Reading a nanobody interface on the protein component of ribonuclease P

The target is the ribonuclease P protein component from an Acidobacteriota bacterium, a small partner of the RNA enzyme that trims precursor tRNAs. The surface covered here starts at the end of a helix, where E27, Y30, E31 and E32 offer mostly acidic side chains. It continues through G33 to the neighboring strands, where K34 and K35 bring positive charge and V37, A42, F44, T58 and V96 form a greasier patch. R98 and the loop around T124 to T126 lie at the edges.

Target sequence: MHGDEPYPLKPQGLPSNHRVRKRRDFERAYEEGKKVVTSEFALFARPNGLVHSRIGITTTRKLGTAVTRNKARRLVREAYRRHRNQIPTGFDFVFVVRSPLLDQKPSGLASILMAAAHQASQETVTA

The binder is a nanobody, a single antibody domain that reaches its target mainly through three loops, CDR1, CDR2 and CDR3. Residues are numbered sequentially along each chain shown.

Starting nanobody: DVQLQASGGGSVQAGGSLRLSCVASQNLSIFDNLGWYRQVPGSQRERVALIPEDLTFYAGSVEGRFTISRDNAKNSIYLQMNNLKPEDSAVYYCRARRGRDYWGQGTQVTVSS

The predicted pose of the binder on its target:
Amino acid sequence: MHGDEPYPLKPQGLPSNHRVRKRRDFERAYEEGKKVVTSEFALFARPNGLVHSRIGITTTRKLGTAVTRNKARRLVREAYRRHRNQIPTGFDFVFVVRSPLLDQKPSGLASILMAAAHQASQETVTA
Amino acid sequence: DVQLQASGGGSVQAGGSLRLSCVASQNLSIFDNLGWYRQVPGSQRERVALIPEDLTFYAGSVEGRFTISRDNAKNSIYLQMNNLKPEDSAVYYCRARRGRDYWGQGTQVTVSS
Repeated sequence: MHGDEPYPLKPQGLPSNHRVRKRRDFERAYEEGKKVVTSEFALFARPNGLVHSRIGITTTRKLGTAVTRNKARRLVREAYRRHRNQIPTGFDFVFVVRSPLLDQKPSGLASILMAAAHQASQETVTA
Repeated sequence: DVQLQASGGGSVQAGGSLRLSCVASQNLSIFDNLGWYRQVPGSQRERVALIPEDLTFYAGSVEGRFTISRDNAKNSIYLQMNNLKPEDSAVYYCRARRGRDYWGQGTQVTVSS
């Protein structure tokens, strides 16, 4: 292996600036975002004014133990990361996890997540 | 069209309780978010509580004292306000979001010491 080759980006890694971390940013997504509901999660998408999208993941005590909640977060992050290049940029995507997510196969979850992200990024038409 | 009708305000002494109701003219499921806001004259409306899906959020000043809930069969959201304080006095507005905001007409809450 030649040491001068570009070090490949870690495709599984999700940089910290691509994560919604502040309480205020979660709250803005809930307050102002467009909602898409699936059996696996509710997704809130809000334009963020950045050149990239960010992901936030909310789990509640209803989902189970801390171990279970951490597993759910990892499943969502991995599903998002697999389709990062295909998901619209410039949005905060906040996922509120629902228990059926834990029963999904990883590839199925990734497809569901990508479709939801595209749908949530579309403008809402009001009457 | 979307219409929201808020009720349940009134006057109460500190430590008392009130329950606010907000009835929507359409099914609650069509909205991206539902919540309660309040406004003191001369100030901006401030968020009190949100109920996005089955998740709840509260302003820090009301956490532990107020409870937001919903009844989809009645197209209604509620705000149970316990241990009321004079600083809770305001006009309370329900809000529903679907592309834009829809606001109830407001209901006055007055808490005397």

In the starting model, binder residues R47, R95 and R97 face the acidic helix end, with R47 forming a salt bridge to E27. D32 and E53 of the binder meet the target's lysines, while P52, L55 and F57 lie against Y30 and its surroundings. Every structure and outcome here is computed, not measured: the effect of each edit is inferred from how a structure prediction model rates the interface. Each candidate is compared with the template, meaning the best design so far.

The first candidate changes R to N at position 95, in CDR3. It scores far below the template, which stays in place. In the template, the R95 side chain hydrogen-bonds to the backbone of target E31; N95 has no steady contact with the target, and nearby R47 no longer rests against E27. Asparagine is shorter and uncharged, so it probably cannot replace arginine beside this acidic helix.

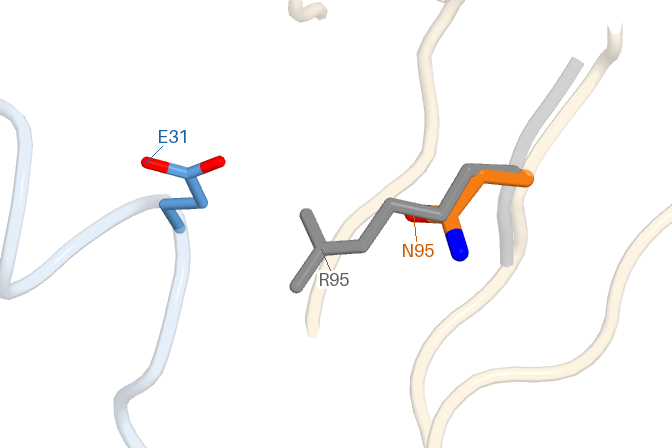
R95N beside target residue E31, with the old side chain in gray, the new one in orange and the target in blue. In every panel, a dashed line is a polar contact in that particular model; a bond that most other predictions lack is treated as absent in the text.

Next comes D to S at position 32, in CDR1. This candidate underperforms the template in silico, so the edit is dropped. D32 lies along target K34 and K35, and its side chain hydrogen-bonds to the backbone of K35. S32 keeps only some contact with K35. Binder residues E53 and D54 pick up salt bridges to R98 and K62, but these do not make up the difference. A likely reason is the loss of negative charge next to two lysines.

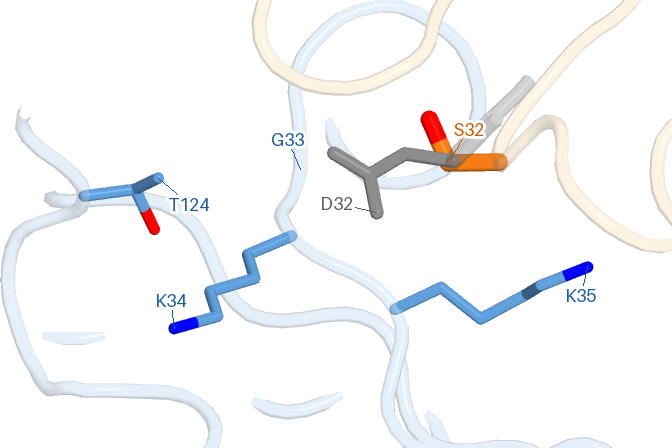
D32S with target residues G33, K34, K35 and T124.

At position 52, in CDR2, P becomes A. The candidate scores above the template and replaces it. A52 still touches target Y30 and F44, as P52 did. Around it, L50 now reaches Y30 and E53 reaches F44, though R47 gives up its packing against E27. The smaller, less rigid alanine may let the loop settle more closely, an inference drawn from the neighbors rather than from the residue's own contacts.

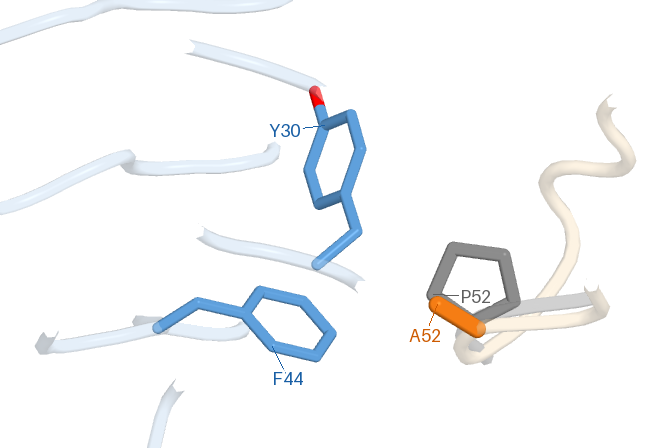
P52A with target residues Y30 and F44.

D to R at position 32 puts a positive side chain where the template has a negative one. The result is far below the template, which is kept. D32's contacts with K34 and K35 disappear, and the model does not settle on a reliable placement for R32. Repulsion between arginine and the target's paired lysines is the simplest explanation.

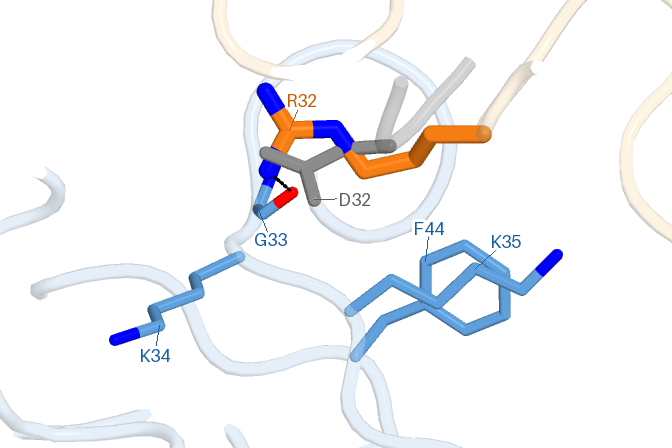
D32R with target residues G33, K34, K35 and F44.

The following candidate carries F to W at position 57, near the end of CDR2. It scores below the template and is not carried forward. F57 rests against target E27 and Y30; W57 keeps E27 but loses Y30. A52 also loses Y30, and E53 moves off A42 and F44. Tryptophan is larger than phenylalanine, and its bulk may push this part of the loop away from the surface.

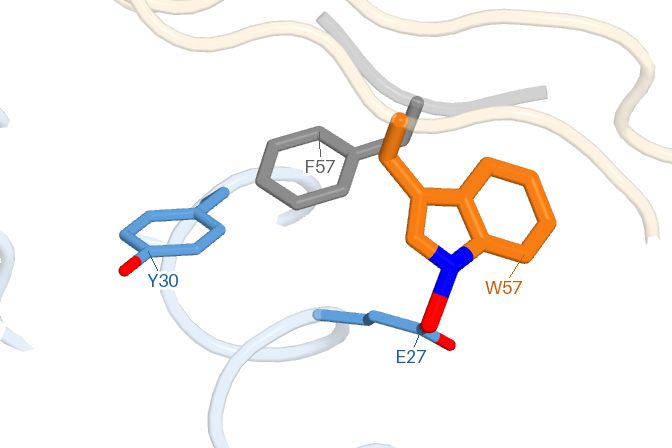
F57W with target residues E27 and Y30.

Position 32 changes again, this time from D to T. The candidate is outperformed by the template, which remains. T32 still touches K35 but loses its contact with K34 and the hydrogen bond to the K35 backbone. Hydrogen bonds made by F31 and R97 also go, while E53 gains a salt bridge to R98 and E63 one to R23. Like serine, threonine has no charge to offer the lysines, which probably matters more than the new contacts at the edges.

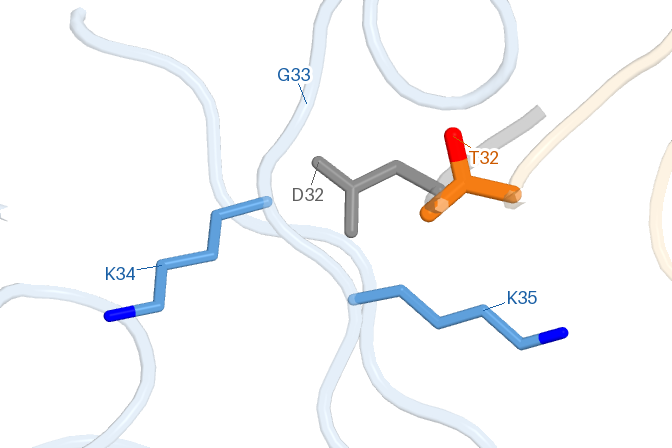
D32T with target residues G33, K34 and K35.

A paired candidate combines D to E at position 32 with L to I at position 50, the latter in CDR2. Together they score far below the template, and neither is kept. E32 retains the negative charge and touches K35, but loses K34 and the hydrogen bond to the K35 backbone. I50 keeps E31 but no longer meets Y30, where L50 did. The extra length of glutamate may put its charged end in the wrong place, but the two edits arrive together, so the drop cannot be assigned to either one.

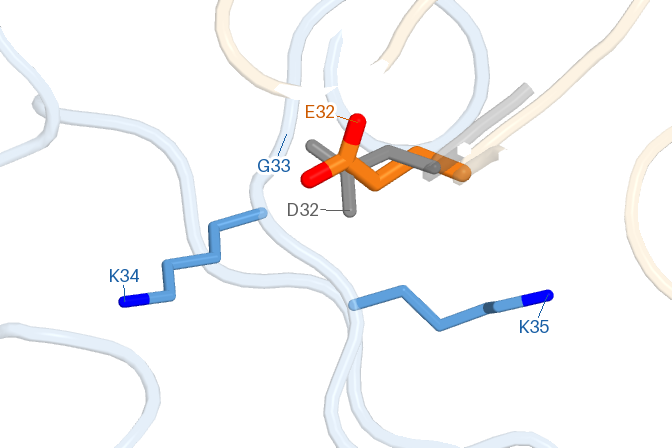
D32E, from the candidate that also carries L50I, with target residues G33, K34 and K35.

With F to Y at position 57, the ring stays and a hydroxyl is added. This version scores below the template, so F57 remains. Y57 touches the same target residues as before, E27 and Y30, and the contacts do not explain the loss. One possibility is that the added polar group is poorly accommodated here.

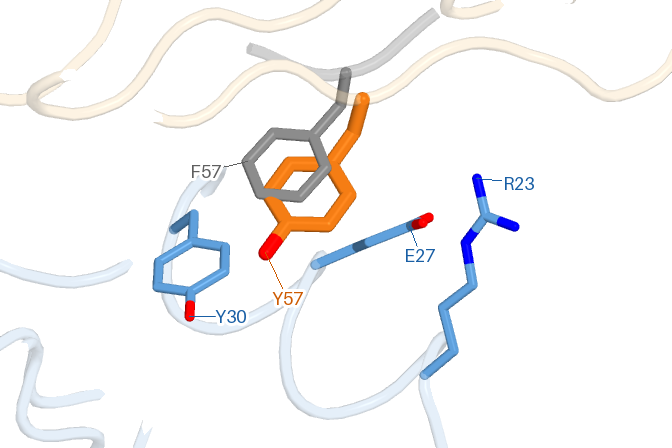
F57Y with target residues R23, E27 and Y30.

The same position then goes from F to L. This candidate outperforms the template in silico and becomes the new one. L57 keeps its contact with Y30 and gives up the one with E27. Nearby, E53 reaches V37 and forms a salt bridge with R98, as does D54, although E53 loses F44. A compact, greasy side chain seems to suit this spot better than a ring, perhaps because it leaves the rest of CDR2 room to settle.

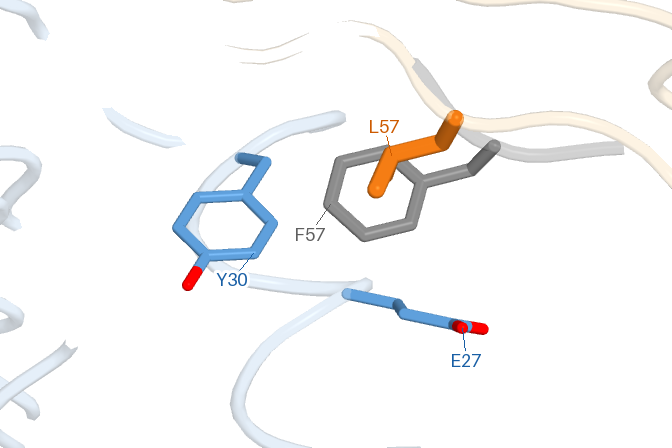
F57L with target residues E27 and Y30.

At position 55, also in CDR2, L becomes I. The candidate scores about level with the template, which stays unchanged. L55 sits against target Y30, T58 and V96; I55 keeps Y30 and V96 and loses T58. Elsewhere, the backbone of S29 gains a hydrogen bond to K35, and E53 touches F44. The two side chains are equally greasy and similar in size, which fits the small effect.

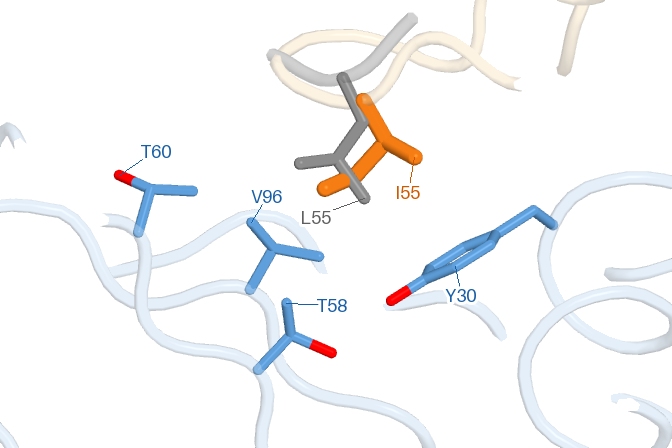
L55I with target residues Y30, T58, T60 and V96.

E to M at position 53 tests a charged CDR2 residue against a greasy one of similar length. The methionine version scores below the template and is set aside. E53 forms salt bridges with K35 and R98 while also lying against K35, V37 and A42. M53 keeps all of that packing and adds F44, but it cannot form the salt bridges, and D54 loses its own link to R98. Charge appears to be worth more here than extra greasy contact.

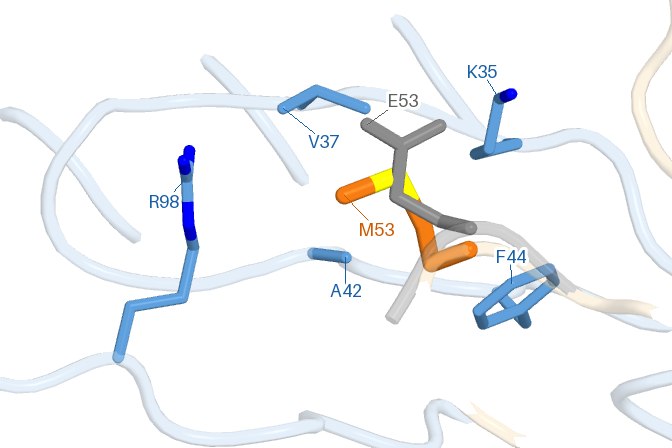
E53M with target residues K35, V37, A42, F44 and R98.

Another pair joins E to T at position 53 with G to D at position 99, in CDR3. It falls below the template, and both edits are dropped. T53 touches A42, F44 and V96 but loses K35, V37 and both salt bridges, and D54 again loses R98. Position 99 is only marginally in contact with the target, near T124, before and after. The missing charge at 53 is a plausible cause, though the pairing leaves the share of G99D unknown.

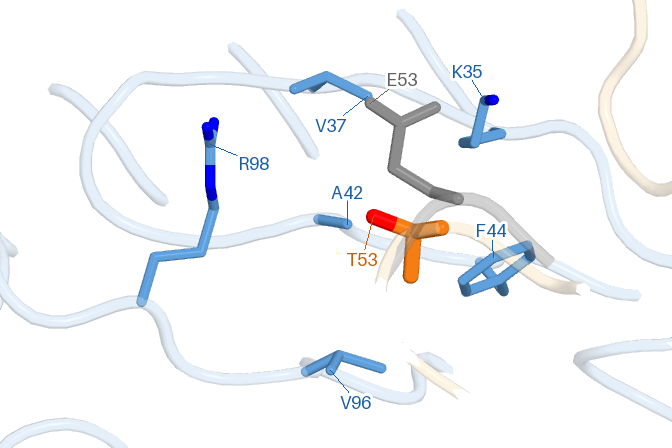
E53T, from the candidate that also carries G99D, with target residues K35, V37, A42, F44, V96 and R98.

R to Q at position 100 removes a charge near the end of CDR3. The score is about the same as the template's, and the template is kept. R100 rests against target T126, while Q100 makes no lasting contact. Since T126 is uncharged, the arginine probably had little to gain from its charge there.

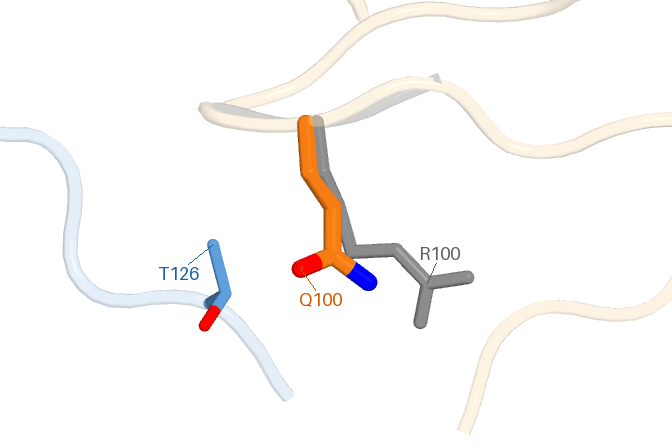
R100Q with target residue T126.

The next candidate makes neighboring edits in CDR2: D to E at position 54 and L to I at position 55. It scores above the template and takes its place. E54 keeps the salt bridge to R98 that D54 made and also lies against V96. I55 holds Y30 and V96 without T58, and E53 gains F44. Glutamate's extra length may let it touch V96 while still pairing with R98. L55I alone made little difference, so the gain points to D54E or to the combination, but D54E has not been tried alone.

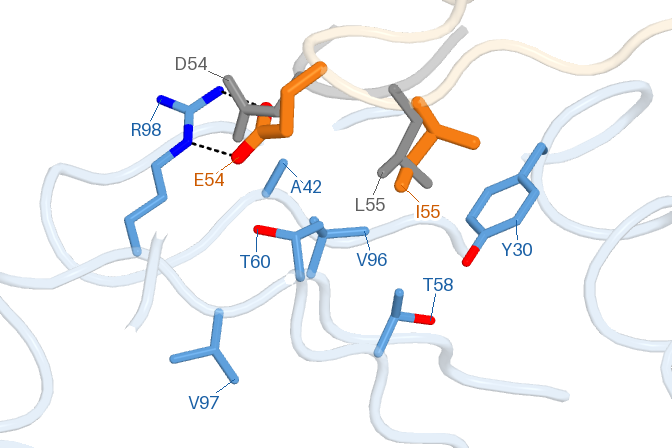
D54E and L55I with target residues Y30, A42, T58, T60, V96, V97 and R98.

N to K at position 33, in CDR1, comes next. The candidate scores far below the template, which is retained. The N33 side chain hydrogen-bonds to the backbone of Y30 and E31. K33 bonds instead to the backbone of G33 and touches Y30, E31 and F44, so it is hardly short of contacts. But F31 loses its hydrogen bond to K35, and D32 loses both its own bond there and its contact with K34. The longer lysine probably disturbs the CDR1 arrangement that a compact asparagine allows.

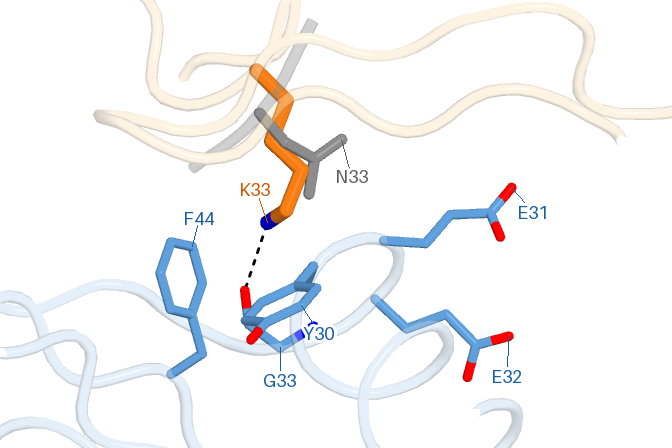
N33K with target residues Y30, E31, E32, G33 and F44.

The next pair changes A to P at position 52 and G to Y at position 99. It scores far below the template, and neither edit is kept. P52 touches both Y30 and F44, where A52 touched only F44, and D32 gains a salt bridge with K34. Against that, N33 loses its hydrogen bond and packing at E31, and L50 loses Y30. Y99 makes only slight contact, near K34. Proline's rigidity may again strain the loop, but the bulky tyrosine arrives with it, so the blame cannot be divided.

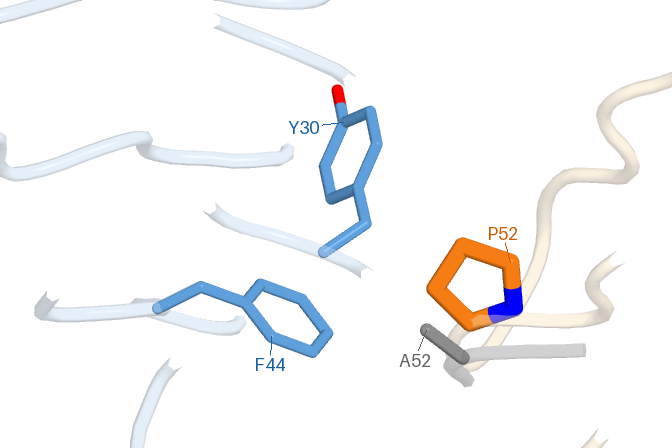
A52P, from the candidate that also carries G99Y, with target residues Y30 and F44.

That leaves the template with P52A, F57L, D54E and L55I as the best design overall. It scores far above the starting nanobody, and its interface is confidently modelled, though whether it binds in reality is unknown.

Best design: DVQLQASGGGSVQAGGSLRLSCVASQNLSIFDNLGWYRQVPGSQRERVALIAEEITLYAGSVEGRFTISRDNAKNSIYLQMNNLKPEDSAVYYCRARRGRDYWGQGTQVTVSS

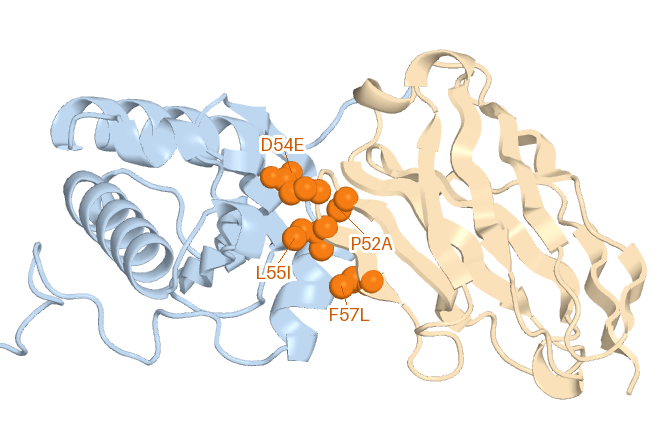
The whole complex, with the target in pale blue, the binder in pale orange and the side chains that differ from the start as orange spheres.

What does this target want from a binder? At its lysines, the predictions favor aspartate at binder position 32. Serine, threonine and arginine all do worse there, and glutamate fails in company with L50I, so both charge and length seem to count. Next to it, position 33 favors a compact asparagine that can bond to the helix-end backbone; lysine is strongly disfavored.

In CDR2, position 53 favors glutamate, which can pair with K35 and R98 while lying against the greasy patch. Methionine keeps the packing but not the score, and threonine also falls short, though alongside G99D. A glutamate at 54 looks useful for reaching both R98 and V96, with the caution that it was tried only together with L55I. Position 55 accepts leucine or isoleucine. Position 57 favors leucine over phenylalanine, and phenylalanine over tyrosine or tryptophan. Position 52 favors alanine over proline, a preference seen cleanly once and consistent with the later paired edit.

In CDR3, arginine at 95 looks important for holding the backbone of E31, and asparagine is a poor substitute. R97 and the framework residue R47 also engage the acidic helix end in the model, but neither was varied, so their importance is untested. Position 100 appears free to change, at least to glutamine.

Overall, the predictions favor negative side chains of the right length facing the lysines and R98, arginine facing the acidic helix end, and small or medium greasy side chains around Y30 and V96. They advise against positive charge near K34 and K35, bulky rings at position 57, and giving up a salt bridge for more greasy contact.